Engineer: Which two sequences are we starting from?

Analyst: The target is a bacterial helix-turn-helix domain-containing protein; domains of this family commonly bind DNA.

Target sequence: MTTLKVGIADPEEMKARTMRIARGEEKAKAGDPKVWFASTESFARILSAPNREMLRIIAEQAPDSLDELAALTDRAKSNLSRTLKTMTGYGLIRMERDGRKLAPKLIHDRVVLELALNGRRQPSRRKETDHE

Starting binder, a small designed protein: MAEEYLKYDNPALEEAAREAKRKARAYVREQGWDDDNKIEVLGAELFIDDGDTYAYVAFRLRQDGKEVEKAFILRNGELVDVQ

Folding the sequences together gives this model.
């Protein structure tokens, strides 16, 4: 239903944009990325083919625990736990408690990487407002 | 505004903003500023680097009776920089 939009930035770009938002010089818009990665390579690594398969299994089979996810993916629980913790940190996954068990759930069903290739700093094109 | 990122389309952003606000309150108290400080979140973004999650959060707050804008940077929930 919802989309996580991500972008690429470095720490200085992050600081500068945050201060522009604070000063009212830049308006945070619904269509702008709010999650940023240090490089396209790190973004690609997190959403590797095995990790995308894991996400598909979570969405389609709704495992009720890490044990069940490990069985369905044939991956070690420690590897899955690290991956899920990372994905929780940027808001792709939520762990839901059901008694003593924690079950992974997708927050978004689509991820979009937005890159500005032409040197522009505002690549977002919101569907409702970009008439200019 | 704060309303847009708080609409819960990213619970990690919501949690980061909430933690940053707690850290901002502690920071204001530590600095000796007005305890009745109205700390307003103006925006929040996440930055992912090598397994660490940073939160970059813009605040409006009071410093010596004057409204100022600050950026707080948290690394895995810990305050590491104030701009």
């Amino acid at each position: 239903m919802t989309t996580l939009k991500v972008g690429i930035a470095d720490p200085e770009e992050m600081k500068a944009r945050t201060m522009r938002i604070a000063r009212g010089e830049e308006k945070a818009k619904a269509g702008d990325p709010k999650v940023w990665f240090a490089s396209t390579e790190s973004f690609a690594r997190i959403l590797s083919a095995p990790n995308r398969e894991m996400l598909r299994i979570i969405a389609e089979q709704a495992p009720d625990s890490l044990d069940e996810l490990a069985a369905l993916t044939d991956r070690a629980k420690s590897n899955l736990s690290r991956t899920l913790k990372t994905m929780t940190g940027y808001g792709l996954i939520r762990m839901e408690r059901d008694g003593r068990k924690l079950a992974p759930k997708l927050i978004h069903d689509r991820v979009v990487l937005e890159l500005a290739l032409n040197g522009r700093r505002q690549p977002s094109r919101r569907k409702e407002t970009d008439h200019e | 505004m704060a309303e847009e990122y708080l609409k819960y389309d990213n619970p990690a952003l919501e949690e980061a903003a909430r933690e940053a606000k707690r850290k901002a309150r502690a920071y204001v108290r530590e600095q000796g500023w007005d305890d009745d400080n109205k700390i307003e979140v103006l925006g929040a973004e996440l930055f992912i680097d090598d397994g660490d999650t940073y939160a970059y959060v813009a605040f409006r707050l009071r410093q010596d009776g004057k409204e100022v804008e600050k950026a707080f940077i948290l690394r895995n929930g810990e305050l590491v920089d104030v701009q």

Engineer: Where does the binder sit, and how do we know?

Analyst: Nothing here is measured: the structures are computed, and each effect on binding is inferred from the modelled complex and how its interface scores. In the starting model, the binder's first strand, Leu42 to Asp49, runs beside the target's Lys34 to Ala38, sharing backbone hydrogen bonds. Binder Phe47 sits among the target's Asp10, Pro11, Met14, Trp36, Phe37 and Ala38. Glu45 forms a salt bridge with the target's Arg17. The other strands, with Tyr56, Ala58, Ala71 and Asp81, cover the target helix from Met14 to Ala22. Asp9 to Leu13, where the binder's second helix begins, lie near the target's Lys34, Tyr90, Ile107 and His108.

Engineer: Take N10S, in the loop before that helix. Should I prioritize it when choosing which binders to make?

Analyst: No, deprioritize it; predicted binding falls, and the starting design remains the incumbent. Asn10 lightly touches the target's Leu4, Val35, Tyr90, Gly91 and His108, while Ser10 has no steady contact. Serine's shorter side chain probably reaches too little. Binder Ala12 also loses the target's Tyr90.

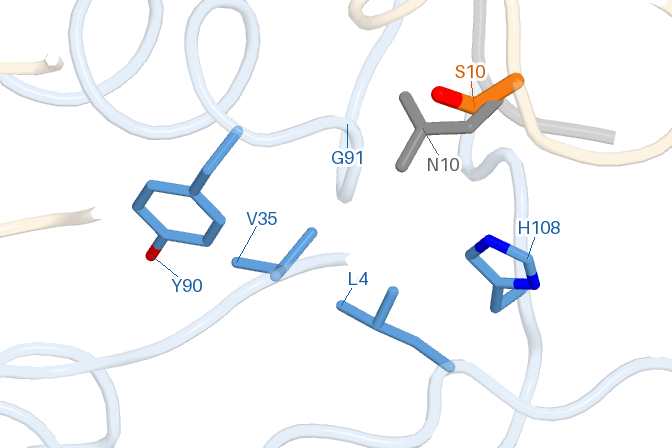
Close-up of N10S, with the old side chain in gray, the new one in orange, and the target's Leu4, Val35, Tyr90, Gly91 and His108 in blue. The close-ups each come from a single predicted structure, whose polar contacts are dashed; the description keeps to bonds found in a majority of the models.

Engineer: Next is a double mutant, A12Y in the second helix with L46F in the first strand. How do you rate it as a modification to the binder's binding?

Analyst: Harmful, most likely, and by a large margin, so the incumbent stays. Leu46 rests on the target's Val35 and Tyr90; Phe46 keeps the backbone hydrogen bonds to Lys34 and Trp36 but loses both side-chain contacts. Tyr12 swaps the target's Tyr90 for Gly89. Perhaps the larger rings fit poorly here, but the model can't say which substitution does the damage.

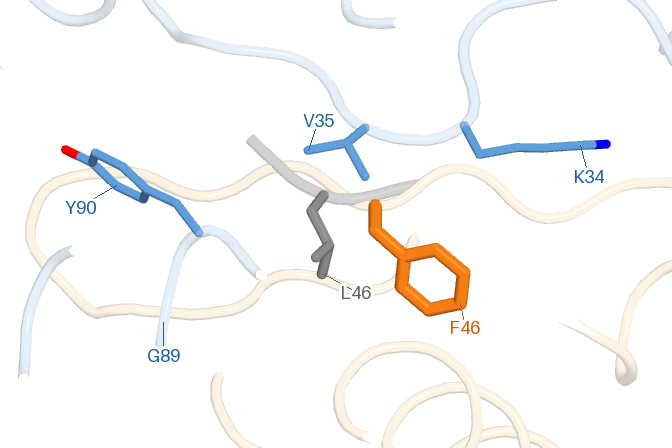
Close-up of L46F beside the target's Lys34, Val35, Gly89 and Tyr90.

Engineer: My colleague thinks the triple mutant P11Y, I48T and A58L binds more poorly than the incumbent. Is that true?

Analyst: Your colleague is right, as far as the prediction goes: it is far worse, and the incumbent is unchanged. Tyr11 trades the target's Ile107 for Arg94. Thr48 keeps its strand pairing and adds a side-chain hydrogen bond to the backbone of Trp36, but loses Phe37. Leu58 keeps Ala22 and loses Ile21. A more polar residue at 48 may suit this greasy patch less well, though the three changes can't be separated.

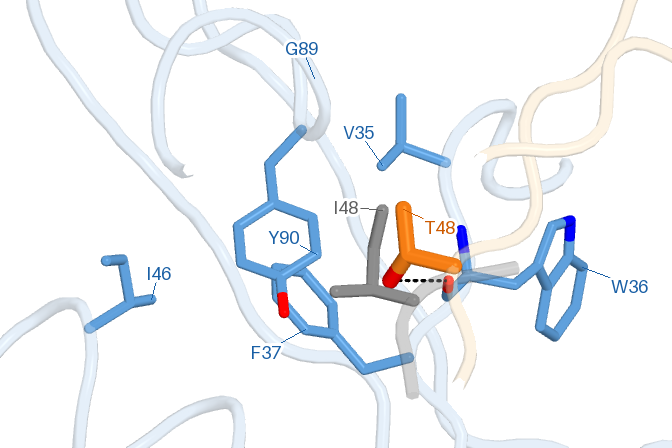
Close-up of I48T with the target's Val35, Trp36, Phe37, Ile46, Gly89 and Tyr90.

Engineer: E3D is a small change near the start of the chain. Is it expected to be affinity-enhancing or affinity-reducing?

Analyst: Expected to be enhancing, so E3D is carried forward into a new incumbent. The contacts don't explain it: neither Glu3 nor Asp3 steadily touches the target, and the negative charge is kept.

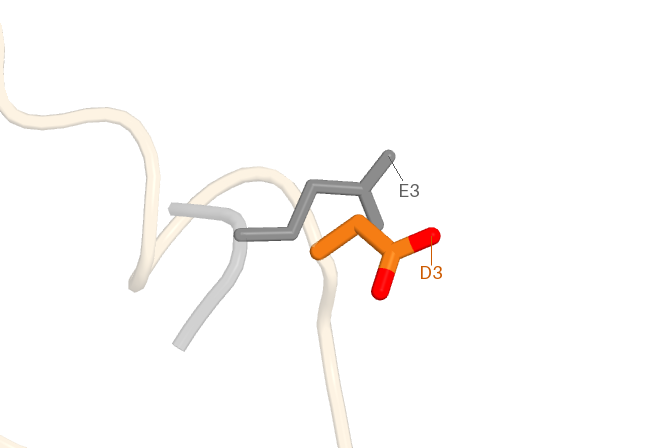
Close-up of E3D, where no target residue is close enough to be drawn.

Engineer: Now M1Y, L13Y and K70I together: the first residue, the second helix and the third strand. Is this a mutant to prioritize?

Analyst: No, put it well down the list; predicted binding drops sharply and the incumbent holds. Oddly, Tyr13 appears to gain: it keeps the target's Lys34, adds a side-chain hydrogen bond to that residue's backbone, and reaches Val35. Residue 1 makes no steady contact either way, and residue 70 only grazes Ala22. Glu45 does lose its packing against Lys34, but that hardly accounts for so large a fall, and no single substitution can be blamed.

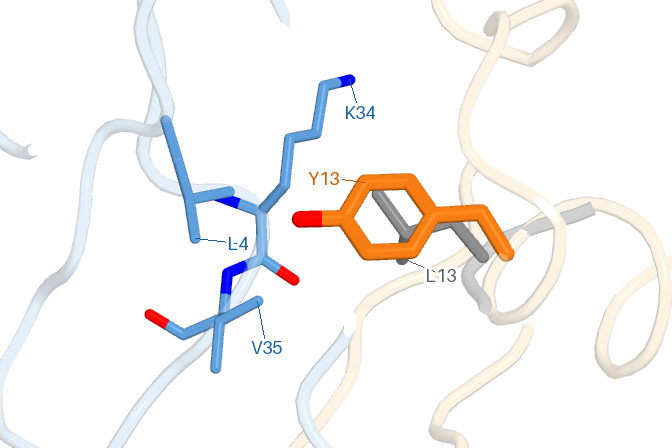
Close-up of L13Y near the target's Leu4, Lys34 and Val35.

Engineer: L46I alone keeps a greasy side chain of the same size in the first strand. How would you rate it?

Analyst: Harmful, most likely; the incumbent stays. Ile46 keeps everything Leu46 has: backbone hydrogen bonds to the target's Lys34 and Trp36, and contact with Val35 and Tyr90. The contact list therefore doesn't explain the loss. The shape of the side chain, which branches differently, may matter.

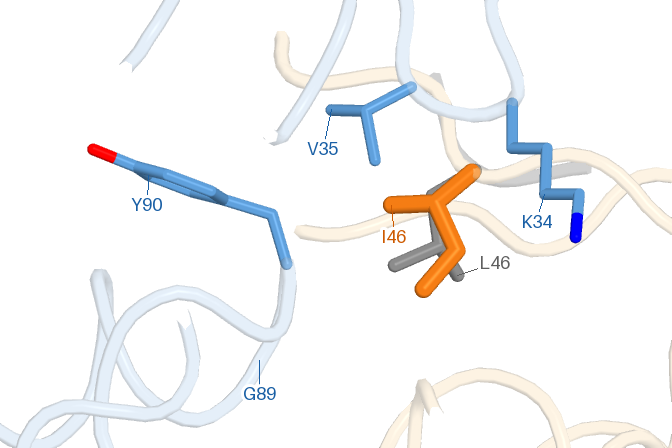
Close-up of L46I beside the target's Lys34, Val35, Gly89 and Tyr90.

Engineer: T53I puts a greasy residue on the second strand. Does it bind more poorly than the incumbent, as my colleague believes?

Analyst: No, predicted binding is comparable, so the substitution isn't adopted. Thr53 only brushes the target's Gly89, whereas Ile53 rests against Gly89 and Tyr90. The larger nonpolar side chain plausibly suits that surface, but the added contact brings no clear gain.

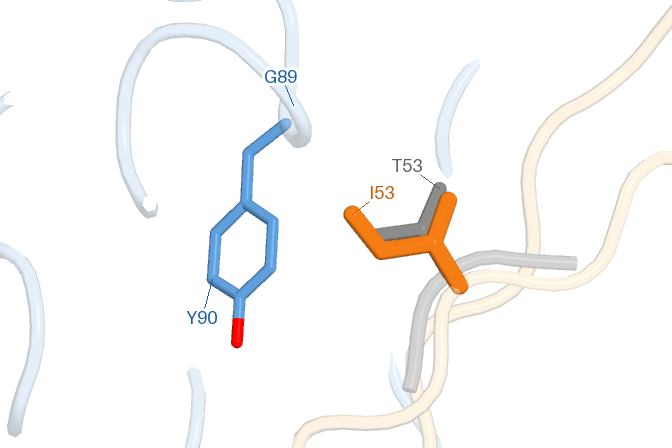
Close-up of T53I with the target's Gly89 and Tyr90.

Engineer: And K70M on the third strand, which swaps a charge for a greasy chain: enhancing or reducing?

Analyst: Expected to be neither, and the incumbent is kept. Lys70 and Met70 both merely skim the target's Ala22, so there is probably little here for the change in charge to act on. Nearby, binder Ala71 loses the target's Met19 without a visible penalty.

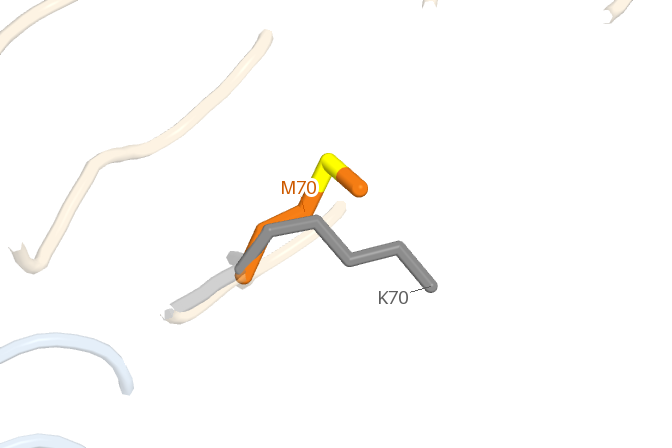
Close-up of K70M, where no target residue is close enough to be drawn.

Engineer: What about G43S with E45D, both in the first strand? Would you prioritize the pair?

Analyst: Yes, prioritize it; binding is predicted to rise, and both substitutions are carried forward. Gly43 makes no steady contact, while Ser43 touches the target's Ile21. Asp45 keeps the salt bridge with Arg17 and the hydrogen bond to Trp36; it loses Lys34 and gains Met14. The shared negative charge likely preserves the Arg17 pairing. How the gain divides between the two is unknown.

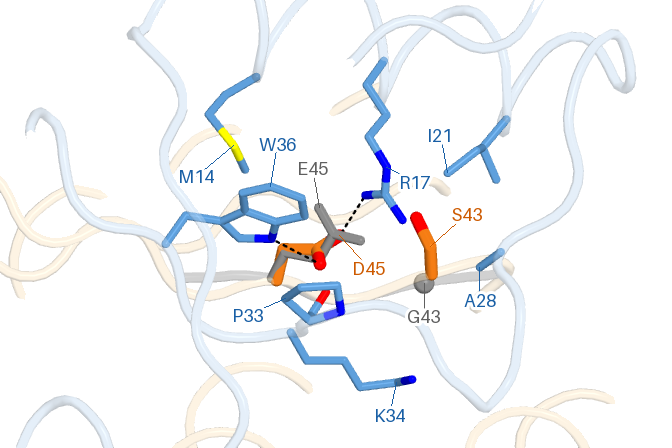
Close-up of E45D and G43S with the target's Met14, Arg17, Ile21, Ala28, Pro33, Lys34 and Trp36.

Engineer: Rate Y8W, in the first helix, combined with F47I in the middle of the first strand.

Analyst: Most likely harmful, so the incumbent remains. Trp8 gains firmer contact with the target's Lys34. Ile47 keeps only Met14 and Trp36, giving up Asp10, Pro11, Phe37 and Ala38. Isoleucine lacks the broad ring of phenylalanine and probably fills that pocket less well, although Y8W could contribute to the loss.

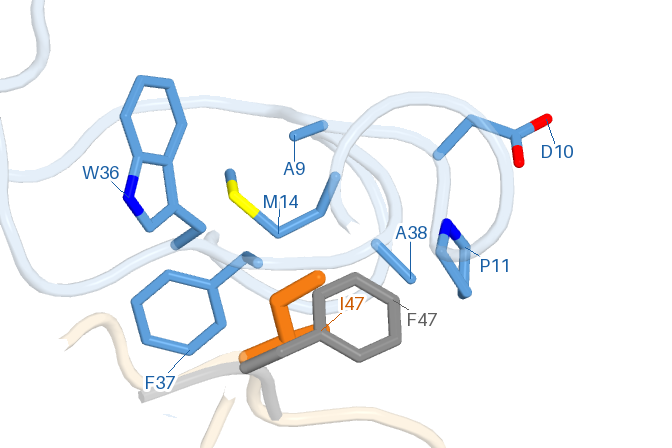
Close-up of F47I among the target's Asp10, Pro11, Met14, Trp36, Phe37 and Ala38.

Engineer: A44V adds a little bulk between those two contact positions. Is my colleague correct that it weakens binding relative to the incumbent?

Analyst: No, the model puts them about level, and the incumbent isn't replaced. Residue 44 only grazes the target's Lys34 before and after, so the extra bulk probably meets little of the target. Elsewhere, Asn10 gains a hydrogen bond to His108 and Ala71 loses Met19.

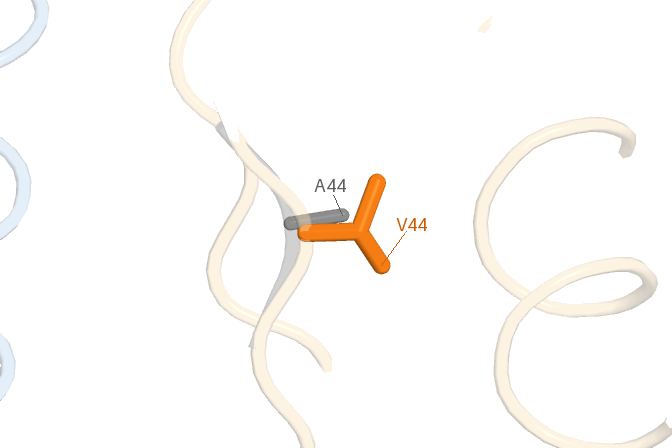
Close-up of A44V, where no target residue is close enough to be drawn.

Engineer: L46P goes into the paired strand, with F59Y on the second strand. Should we expect higher or lower affinity?

Analyst: Lower, by prediction; the incumbent stands. Pro46 keeps the target's Val35 and the backbone bond to Trp36, but loses the one to Lys34 and the contact with Tyr90. Proline can't take part in backbone hydrogen bonding as fully as other residues, a likely handicap in a paired strand. Residue 59 only skims Ala22 either way, though its share isn't isolated.

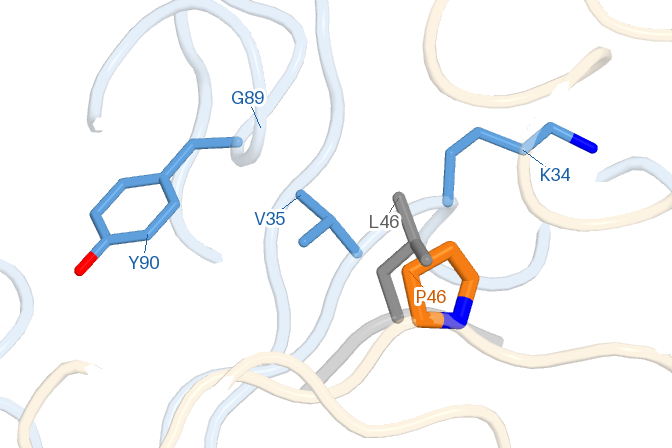
Close-up of L46P beside the target's Lys34, Val35, Gly89 and Tyr90.

Engineer: Then K70R on the third strand with Q83I at the chain's end. Any reason to prioritize them?

Analyst: No particular reason; predicted binding is essentially unchanged, and neither is adopted. Arg70 loses Lys70's faint touch on the target's Ala22. Ile83 rests on Lys15 and Met19 just as Gln83 does. That edge of the interface seems tolerant of a change in polarity, at least in this pairing.

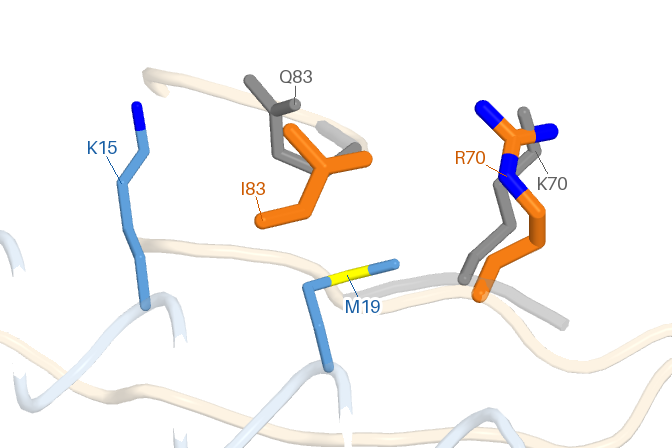
Close-up of Q83I and K70R with the target's Lys15 and Met19.

Engineer: Y56V and D81E both face the target's Lys15. How does that double mutant rate?

Analyst: Harmful, most likely, and severely so; the incumbent is retained. Tyr56 lies against the target's Met14, Lys15 and Thr18, and Val56 loses Lys15. Asp81 has a salt bridge with Lys15 that Glu81 fails to keep, despite its matching charge. Losing two partners of one lysine may explain the drop, but the substitutions aren't tested apart.

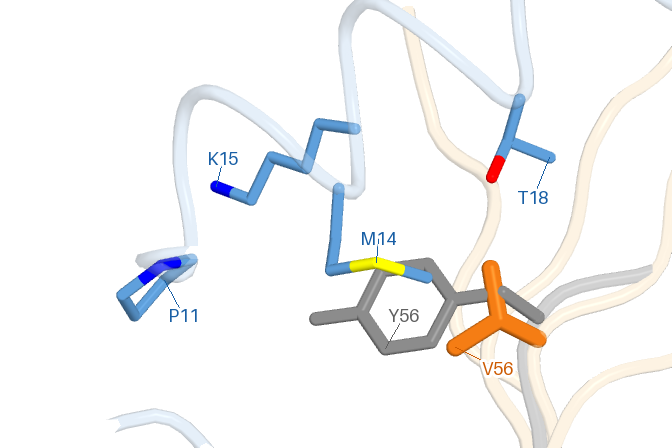
Close-up of Y56V with the target's Pro11, Met14, Lys15 and Thr18.

Engineer: L46D places a charge in the first strand, and A58L adds bulk on the second. Does my colleague rightly expect weaker binding than the incumbent?

Analyst: Yes, your colleague's view matches the prediction: far weaker, with no change of incumbent. The model doesn't settle on a trustworthy placement, so the new contacts can't be read. Leu46 normally sits against the target's Val35 and Tyr90, and a charged aspartate is probably unwelcome there. A58L may also play a part.

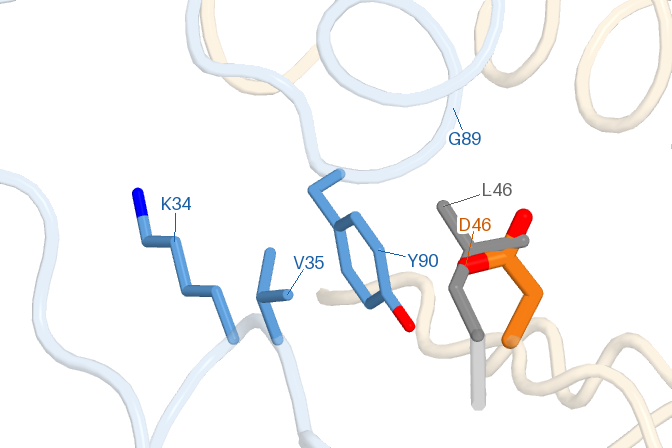
Close-up of L46D beside the target's Lys34, Val35, Gly89 and Tyr90.

Engineer: Consider A44V and T53I again, now joined by F59M on the second strand. Affinity-enhancing or affinity-reducing?

Analyst: Expected to be enhancing, and all three are carried forward. Ile53 again gains the target's Gly89 and Tyr90. Val44 still only grazes Lys34, and Met59 loses a faint touch on Ala22. Asn10's side chain shifts its hydrogen bond from the backbone of Tyr90 to that of Gly91 and adds one to His108, while Ala12 and Leu46 let go of Tyr90. A44V is neutral alone on this same incumbent, and T53I was neutral on an earlier one, so the source of the gain is unresolved.

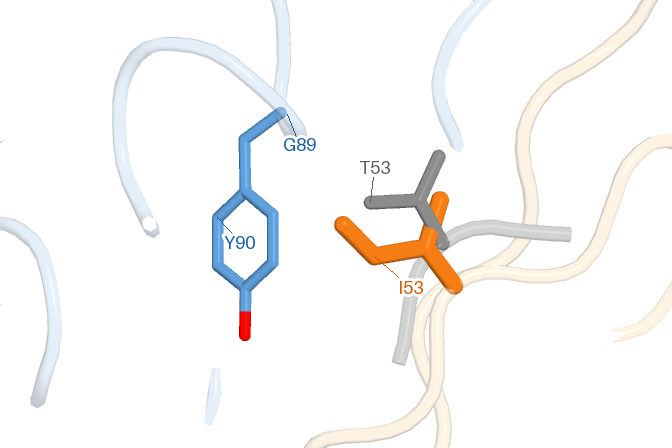
Close-up of T53I with the target's Gly89 and Tyr90.

Engineer: Should a mutant with L46M, Y56I and E69D, spread over three strands, be prioritized?

Analyst: No, deprioritize it firmly; predicted binding falls a long way, and the incumbent stays. Again the model gives no dependable placement, so contacts can't be compared. The original residues touch Val35 (Leu46), Met14, Lys15 and Thr18 (Tyr56), and Ala22 and Arg23 (Glu69). Losing tyrosine's ring is one plausible cause among three.

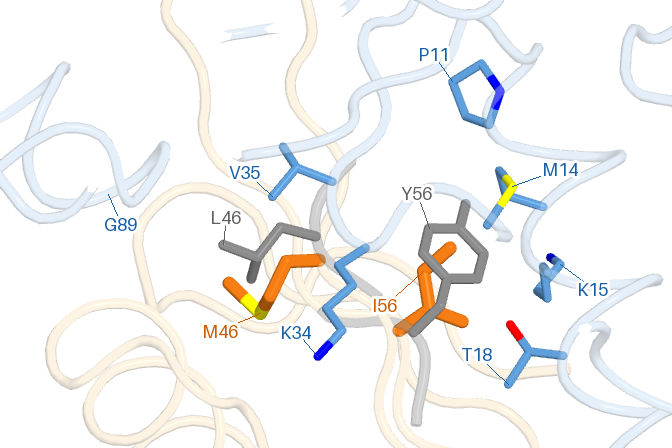
Close-up of Y56I and L46M with the target's Pro11, Met14, Lys15, Thr18, Lys34, Val35 and Gly89.

Engineer: F47Q swaps the ring in the middle of the first strand for a polar chain. Your rating?

Analyst: Harmful, most likely, with a large predicted loss; the incumbent is unchanged. Gln47 keeps the target's Trp36 and forms a side-chain hydrogen bond to the backbone of Ala9. It gives up Asp10, Pro11, Met14, Phe37 and Ala38. One polar bond probably can't repay so much lost nonpolar contact, and here the substitution stands alone.

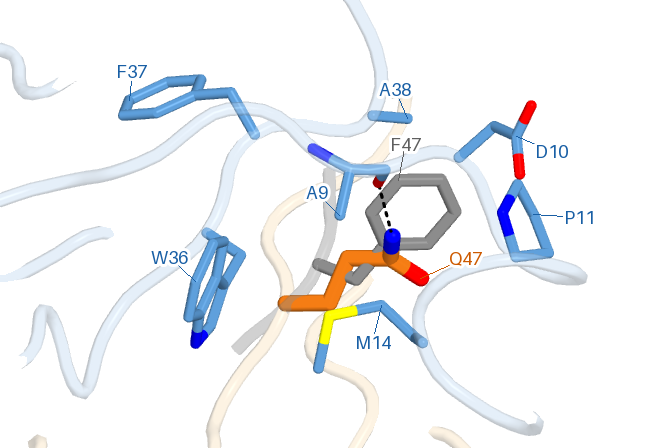
Close-up of F47Q among the target's Ala9, Asp10, Pro11, Met14, Trp36, Phe37 and Ala38.

Engineer: L46I comes up once more, on the newer incumbent. Does it bind more poorly, as my colleague suspects?

Analyst: Yes, that is the prediction here too, and the incumbent stays. Ile46 again keeps the backbone bonds to the target's Lys34 and Trp36 and the contact with Val35. Some neighbors shift: Leu13 trades Lys34 for Gly91, Pro11 loses Ile107, and Tyr56 loses Thr18. Those small losses may matter, but position 46 itself offers no explanation.

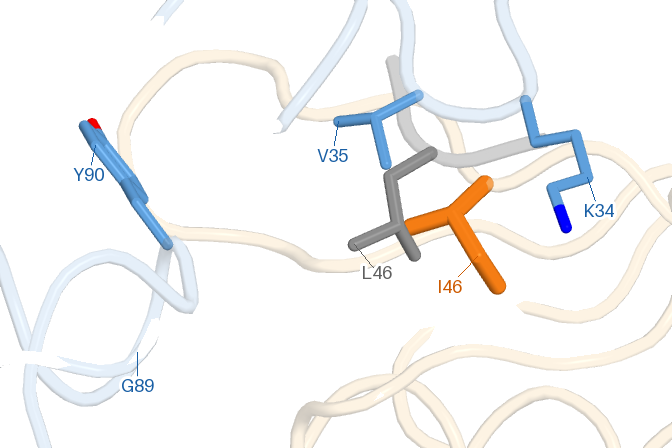
Close-up of L46I beside the target's Lys34, Val35, Gly89 and Tyr90.

Engineer: So which design comes out best overall?

Analyst: The mutant carrying E3D, G43S, A44V, E45D, T53I and F59M. It is predicted to bind far better than the starting design, with a confidently modelled interface.

Final binder sequence: MADEYLKYDNPALEEAAREAKRKARAYVREQGWDDDNKIEVLSVDLFIDDGDIYAYVAMRLRQDGKEVEKAFILRNGELVDVQ

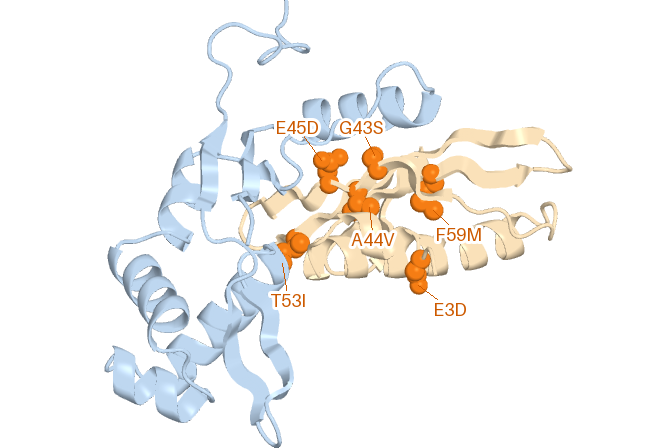
The whole final complex, with the target in pale blue, the binder in pale orange, and the side chains that differ from the start as orange spheres.

Engineer: What does this target want from a binder?

Analyst: Above all, the predictions favor a first strand that pairs with the target's Lys34 to Ala38 and carries the right side chains. Position 47 wants a large aromatic: Phe47 fills the pocket around Met14, Trp36 and Phe37, and glutamine alone costs a great deal. Isoleucine also loses, though alongside Y8W. Position 46 favors leucine. Isoleucine alone is worse on two incumbents, and phenylalanine, proline, aspartate and methionine all appear in losing combinations. Position 45 wants a negative charge for the target's Arg17; aspartate serves well, though it arrived with G43S.

Along the target helix, keeping Tyr56 and Asp81 around Lys15 looks wise, though their roles are never separated. In the loop, Asn10 is favored over serine, since it can reach the target's Gly91 and His108. Ile53 is tolerated and adds contact with Gly89 and Tyr90, while position 70 seems forgiving of methionine.

What to avoid is polarity in the Phe47 pocket, and probably proline or charge at position 46. Extra bulk at Ala12 or Ala58 is also suspect, though seen only in combinations. Contact counting has limits too: E3D helps without touching the target, and L46I hurts while keeping its own contacts.